A glutamate juts from a helix of a BlaI/MecI/CopY family transcriptional regulator from Eubacteriales, beside a small hydrophobic patch. What does a nanobody need to fit this target? Every structure and outcome here is computed, with nothing measured at the bench.

The target: MRRVKISDAEWEIMKALWSNTSDRGMTLGEIVRALDENNMWSYTTIRTLLVRLISKGAVAADRTSGVYRYSTVLSKEECIANEVKSFVSRIFDNSPSQYIAALVRDGNLDEHEIKEIKKILAEIDKE

The starting nanobody: QVQLQESGGGLVQAGGSLRLSCAASGNISSINTMGWYRQAPGKEREFVAAIRRNGKTYYADSVKGRFTISRDNAKNTVYLQMNSLKPEDTAVYYCASGALEYWGQGTQVTVSS

Predicted structure:
Amino acid sequence: MRRVKISDAEWEIMKALWSNTSDRGMTLGEIVRALDENNMWSYTTIRTLLVRLISKGAVAADRTSGVYRYSTVLSKEECIANEVKSFVSRIFDNSPSQYIAALVRDGNLDEHEIKEIKKILAEIDKE
Amino acid sequence: QVQLQESGGGLVQAGGSLRLSCAASGNISSINTMGWYRQAPGKEREFVAAIRRNGKTYYADSVKGRFTISRDNAKNTVYLQMNSLKPEDTAVYYCASGALEYWGQGTQVTVSS
Repeated sequence: MRRVKISDAEWEIMKALWSNTSDRGMTLGEIVRALDENNMWSYTTIRTLLVRLISKGAVAADRTSGVYRYSTVLSKEECIANEVKSFVSRIFDNSPSQYIAALVRDGNLDEHEIKEIKKILAEIDKE
Repeated sequence: QVQLQESGGGLVQAGGSLRLSCAASGNISSINTMGWYRQAPGKEREFVAAIRRNGKTYYADSVKGRFTISRDNAKNTVYLQMNSLKPEDTAVYYCASGALEYWGQGTQVTVSS
């Protein structure tokens, strides 16, 4: 069975939904407003991308409140892990260490980001 | 690697019930969302239901009120209780996880009229 892919455009909708802190999801209007602040997409484009995401099973629609509300089925962490794995496989020949090295050497990381990375690595060493 | 094993499919009369199970094994510590998808002959695969580790559930409109997804985190198993089955529910049902990277072999559900 072929692996399901989330496009760059679809990813923007996922980010808006993951940023929503309400347990009941967002209406189409709320999604459009969230994306309009950052992107100049039409209602039609956003609706089309939502239909694709629902068909893929990445987003679910709920009409219990009398209007459709949309929320993510897939967690942000799972989707990020999948994208990182794909990127590392394709660009760095399945070598996460080569990816980390590239980020550290040429990724324009400030001191805060380096400190956070060291903290994460320290937690992994503790088991 | 994660392995997913479905069970519980079969033949049932319209209006009847079936319960599907999907057991996950292998490197399961990173698994959060587990879900069910189905594919009827000549049709595209469609989403049915999903459940997160924290118990939050999601359903396709076509199955809401009839299907219930649940999970036992201790057994790493998800269940799909299918009630009020209709002939249009006939399909191979697949379990999926890992942002849809891992899939089971599928189990056939046939609903006769």

Numbering runs sequentially along each chain, with no antibody scheme. The binder's CDR1 meets that glutamate, target E78, and CDR2 lies along target T72 to S75. CDR3 reaches the helix and the target's N-terminal tail, which the framework also touches.

Binder Y58, in CDR2, rests on target A60, T72 and V73 and hydrogen-bonds to the T72 backbone. How does Y58M change predicted affinity? It probably leaves it about the same, so we keep the starting design. Methionine loses the bond but still covers T72 and V73, suggesting that nonpolar contact suffices.

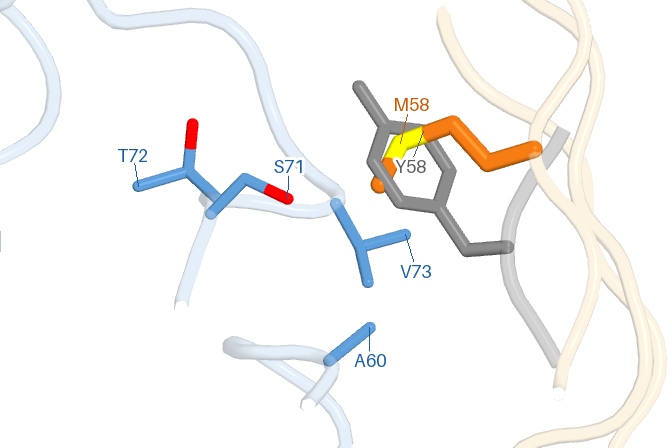
Y58M beside target A60, T72 and V73, with the old side chain gray, the new one orange and target residues blue. Throughout, dashed lines are the polar contacts of just the one model drawn; the text follows the consensus of the predictions, so the two can differ.

Binder T33 hydrogen-bonds to target V73 and E78, binder I31 and G98 graze E78, and binder K56 bonds to the target's D23 backbone. Might I31F+T33Y+K56S+G98L be expected to bind more poorly? Yes, far more poorly. No reliable pose emerges. Three larger side chains may crowd E78, but we cannot single one out.

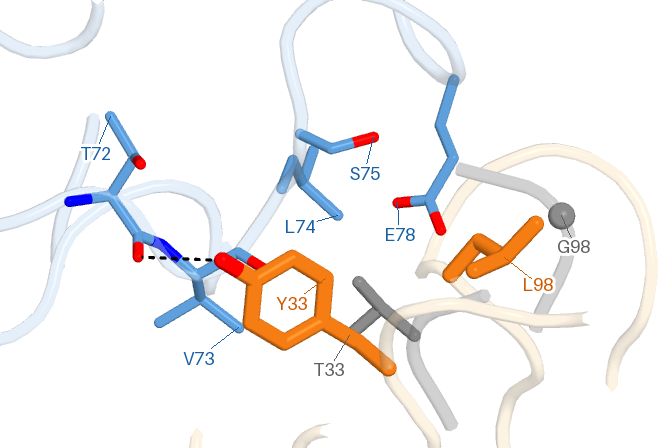
T33Y and G98L near target V73, L74 and E78.

Binder L100, in CDR3, leans on target V4. In predicted binding, is L100G an improvement or a regression? An improvement, and it becomes the running best. Glycine hardly touches the tail, but binder A99 now pairs backbone to backbone with V4, while framework R45 and Y37 bond to the backbones of target R2 and K56. Removing the side chain probably lets the main chains approach.

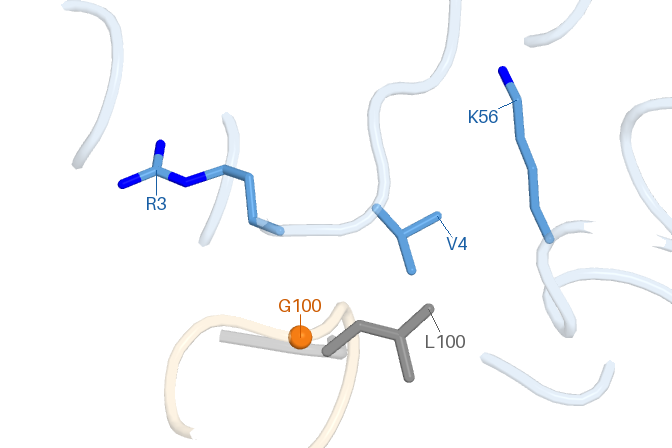
L100G with target R3, V4 and K56.

That glycine only brushes target R2, R3 and V4. What does G100R do to modelled affinity? It lowers it sharply. Arginine merely grazes R3, and the bond from binder A99 to V4 disappears. A long cation likely fits poorly against a tail that is already positive.

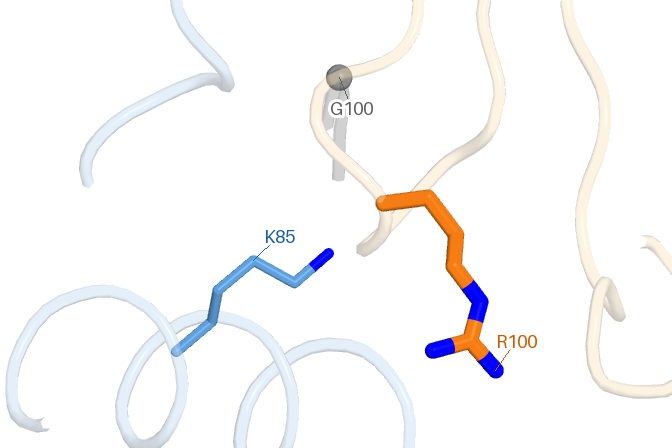
G100R with target K85, the old binder laid onto the new pose.

Next to G100, binder E101 forms a salt bridge with target K85, while binder I31 and N54 have no steady partners. Should we expect I31L+N54S+G100E+E101L to bind more poorly? Yes, much poorer binding is expected. E100 bonds to the target's V4 backbone and L101 meets target N82, but the salt bridge and the A99 backbone pairing are gone. Filling position 100 may again be costly, though the mutations are not separated.

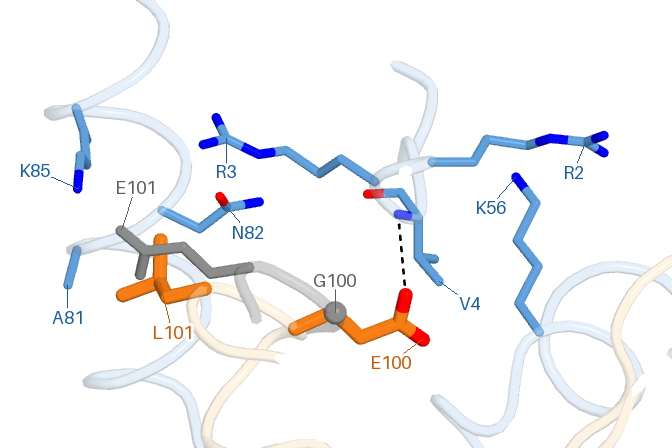
E101L and G100E among target V4, N82 and K85.

Binder T33, in CDR1, holds target E78 through both side chain and backbone. Is T33L a predicted gain or loss in binding? A gain, and it joins L100G in the running best. Leucine lightly touches target V73, L74 and E78, while binder R52 gains a salt bridge to E78 and A99 settles against target L74. A nonpolar residue may suit this patch while freeing E78 for the arginine.

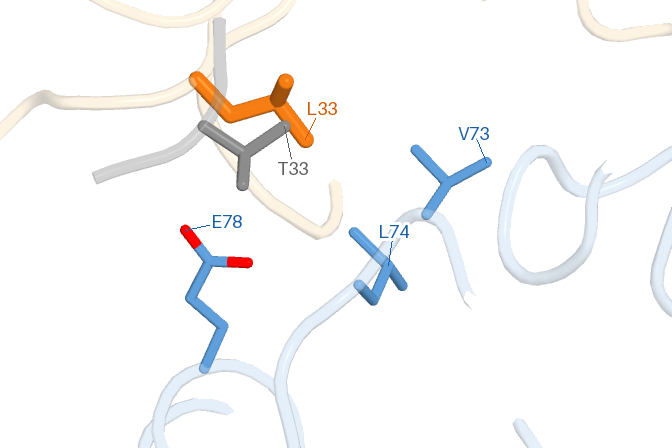
T33L beside target V73, L74 and E78.

Binder N54, in CDR2, makes no lasting contact. How does N54D change computed affinity? It probably lowers it. Aspartate finds no partner either and no contact is lost, so the contacts leave this result unexplained.

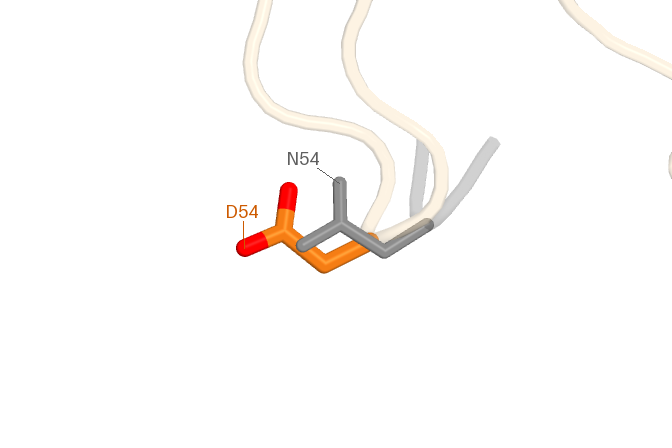
N54D, with no target residue close enough to draw.

Binder L33, Y58 and G98 lie around target V73 and L74, and binder A99 pairs with target V4 while touching L74 and N82. Might L33H+Y58L+G98L+A99S bind more poorly? Yes, far poorer binding is predicted, with no dependable pose. More polar residues at 33 and 99 may suit the hydrophobic patch badly, but any of the mutations could contribute.

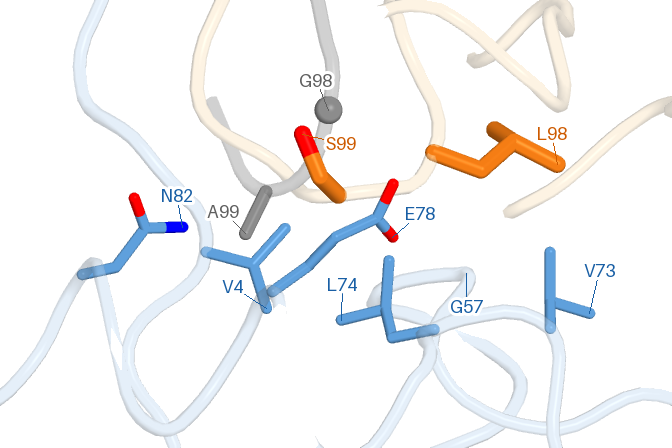
A99S and G98L near target V4, L74 and N82.

The binder's own K56, in CDR2, now has no steady partner. Is K56R an improvement or a regression? Neither; predicted binding is on par, and lysine stays. Arginine keeps the charge and just skims target S71, apparently too little to matter.

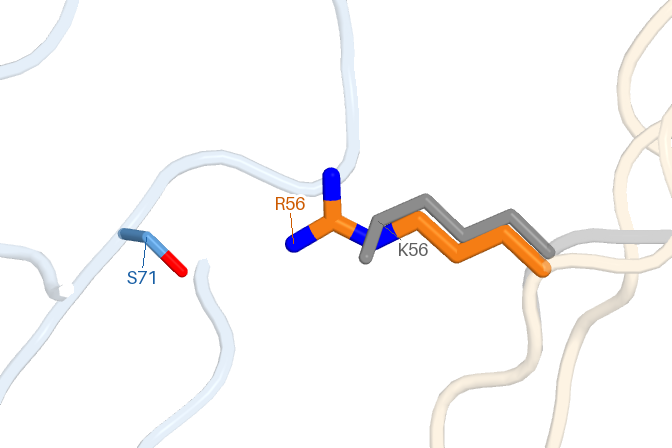
Binder K56R beside target S71.

Binder E101 still lies against target K85 in a salt bridge. How does E101Q alter expected affinity? Probably very little, and we keep glutamate. Glutamine gives up the bridge and brushes target E78, A81 and N82. The charge pair seems dispensable, perhaps because water competes for both partners.

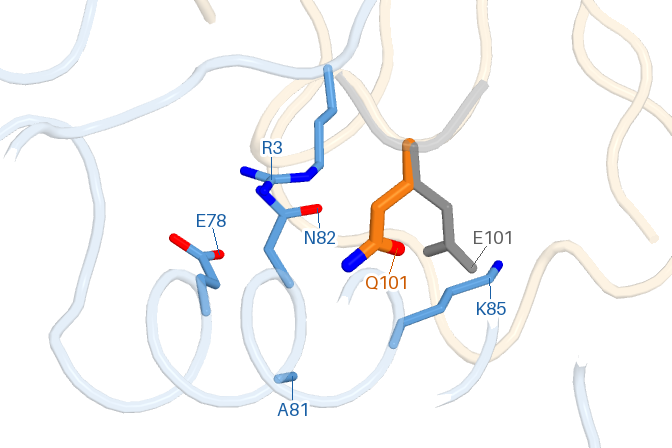
E101Q with target E78, A81, N82 and K85.

Binder Y58 now rests on target V73 alone. Would Y58K be expected to weaken binding? Yes, greatly, and no pose is trustworthy. Since methionine is tolerated in the starting design, the likely trouble is placing a charge against a nonpolar surface.

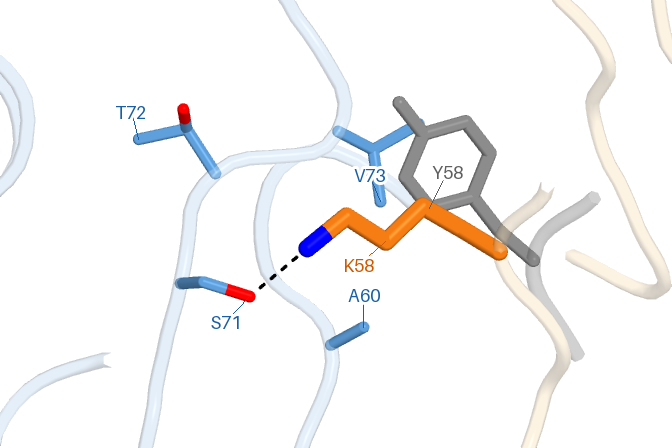
Y58K near target A60, T72 and V73.

Return to binder E101, the partner of target K85. In modelled binding, is E101P a step forward or back? A long step back, leaving the complex uncertain. Glutamine shows that the bridge can go, so proline probably does harm by constraining the CDR3 backbone.

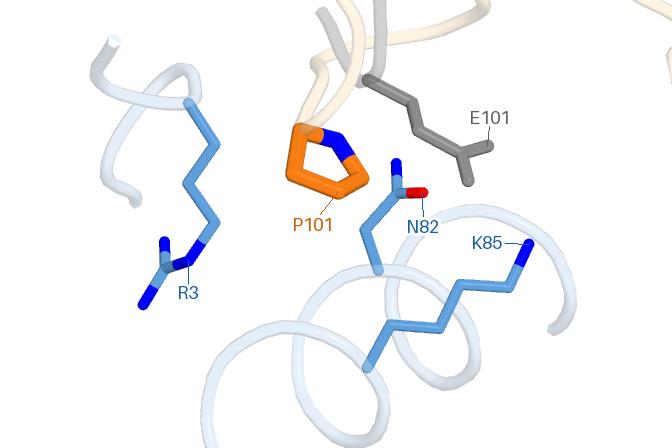
E101P with target R3, N82 and K85.

Binder G98, in CDR3, scarcely reaches target L74. How does G98F change predicted affinity? It leaves it roughly unchanged, so glycine stays. The ring lies against target L74, E78 and N82, while binder A99 loses its contact with N82. There seems to be room here, but gains and losses may cancel.

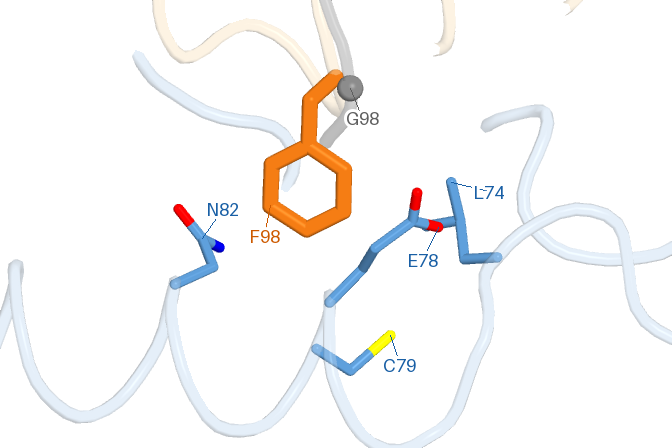
G98F beside target L74, E78 and N82.

Binder L33 sits loosely by target V73, L74 and E78. Might L33W bind more poorly? Yes, the prediction is far poorer. Tryptophan presses on V73 and L74, but binder A99 trades its backbone pairing with target V4 for a bond to N82. The large ring may shift CDR3 away from the tail.

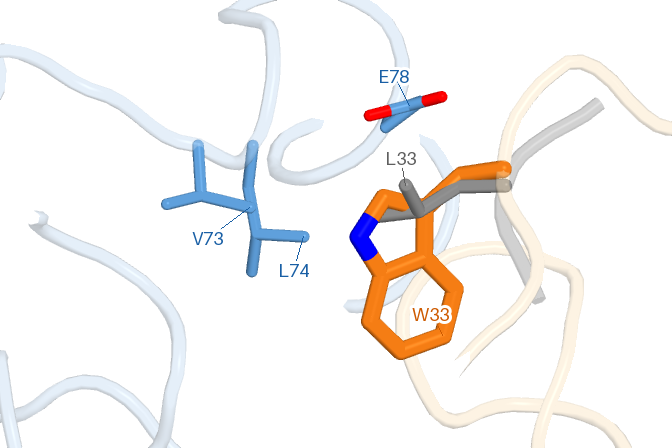
L33W with target V73, L74 and E78.

Binder R52 bonds to target V73 and E78, Y58 rests on V73, and binder A99 and G100 line the tail. Is R52Y+Y58H+A99I+G100Y an improvement or a regression in expected binding? A large regression. Y52 bonds to the target's V73 and S75 backbones, H58 keeps V73, I99 spreads over the helix and Y100 covers target V4. Yet the E78 salt bridge and the backbone bonds to target R2 and V4 vanish, and added packing apparently cannot replace them.

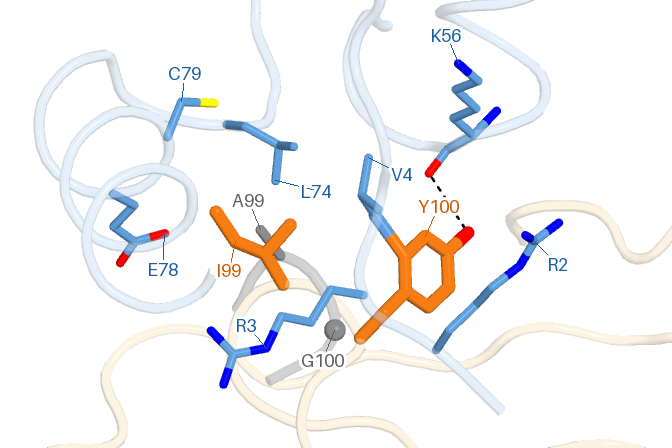
A99I and G100Y among target R2, V4, L74 and E78.

Binder S30 has no steady contact, N32 and L33 graze target E78, with L33 also near V73 and L74, and binder E101 bridges to target K85. How does S30R+N32D+L33F+E101T change predicted affinity? It probably raises it, and this variant becomes the running best. F33 lies against V73 and L74, the backbones of D32 and F33 bond to E78, R30 brushes E78, and T101 touches K85. Binder R52 loses its salt bridge, and the backbone bond to target V4 passes from A99 to G100. Phenylalanine may fill the patch without tryptophan's bulk, offsetting the like charges of D32 and E78, but no mutation can claim the credit alone.

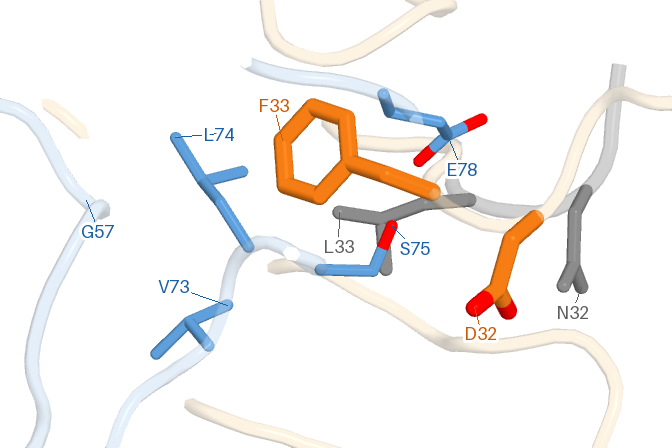
L33F and N32D beside target V73, L74 and E78.

The overall best is S30R+N32D+T33F+L100G+E101T, predicted to bind far better than the start, with a confidently modelled interface.

Its sequence: QVQLQESGGGLVQAGGSLRLSCAASGNISRIDFMGWYRQAPGKEREFVAAIRRNGKTYYADSVKGRFTISRDNAKNTVYLQMNSLKPEDTAVYYCASGAGTYWGQGTQVTVSS

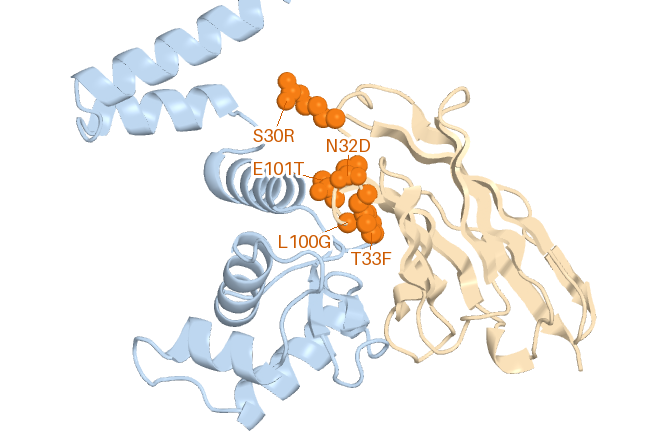
The final complex, with the target pale blue, the binder pale orange and side chains that differ from the start as orange spheres.

So what does this target want? The predictions favor a CDR3 that can pair its backbone with target V4, with glycine at 100 and alanine retained at 99, while framework Y37, R45, Y94 and W103 hold the tail. They favor leucine or, in combination, phenylalanine at binder 33 over target V73 and L74, an uncharged packing residue such as tyrosine or methionine at 58, and hydrogen-bond donors for target E78. Binder 101 needs no negative charge, and extra bulk at 98 brings no clear gain. They disfavor arginine at 100, tryptophan at 33, lysine at 58, proline at 101 and, less strongly, aspartate at 54.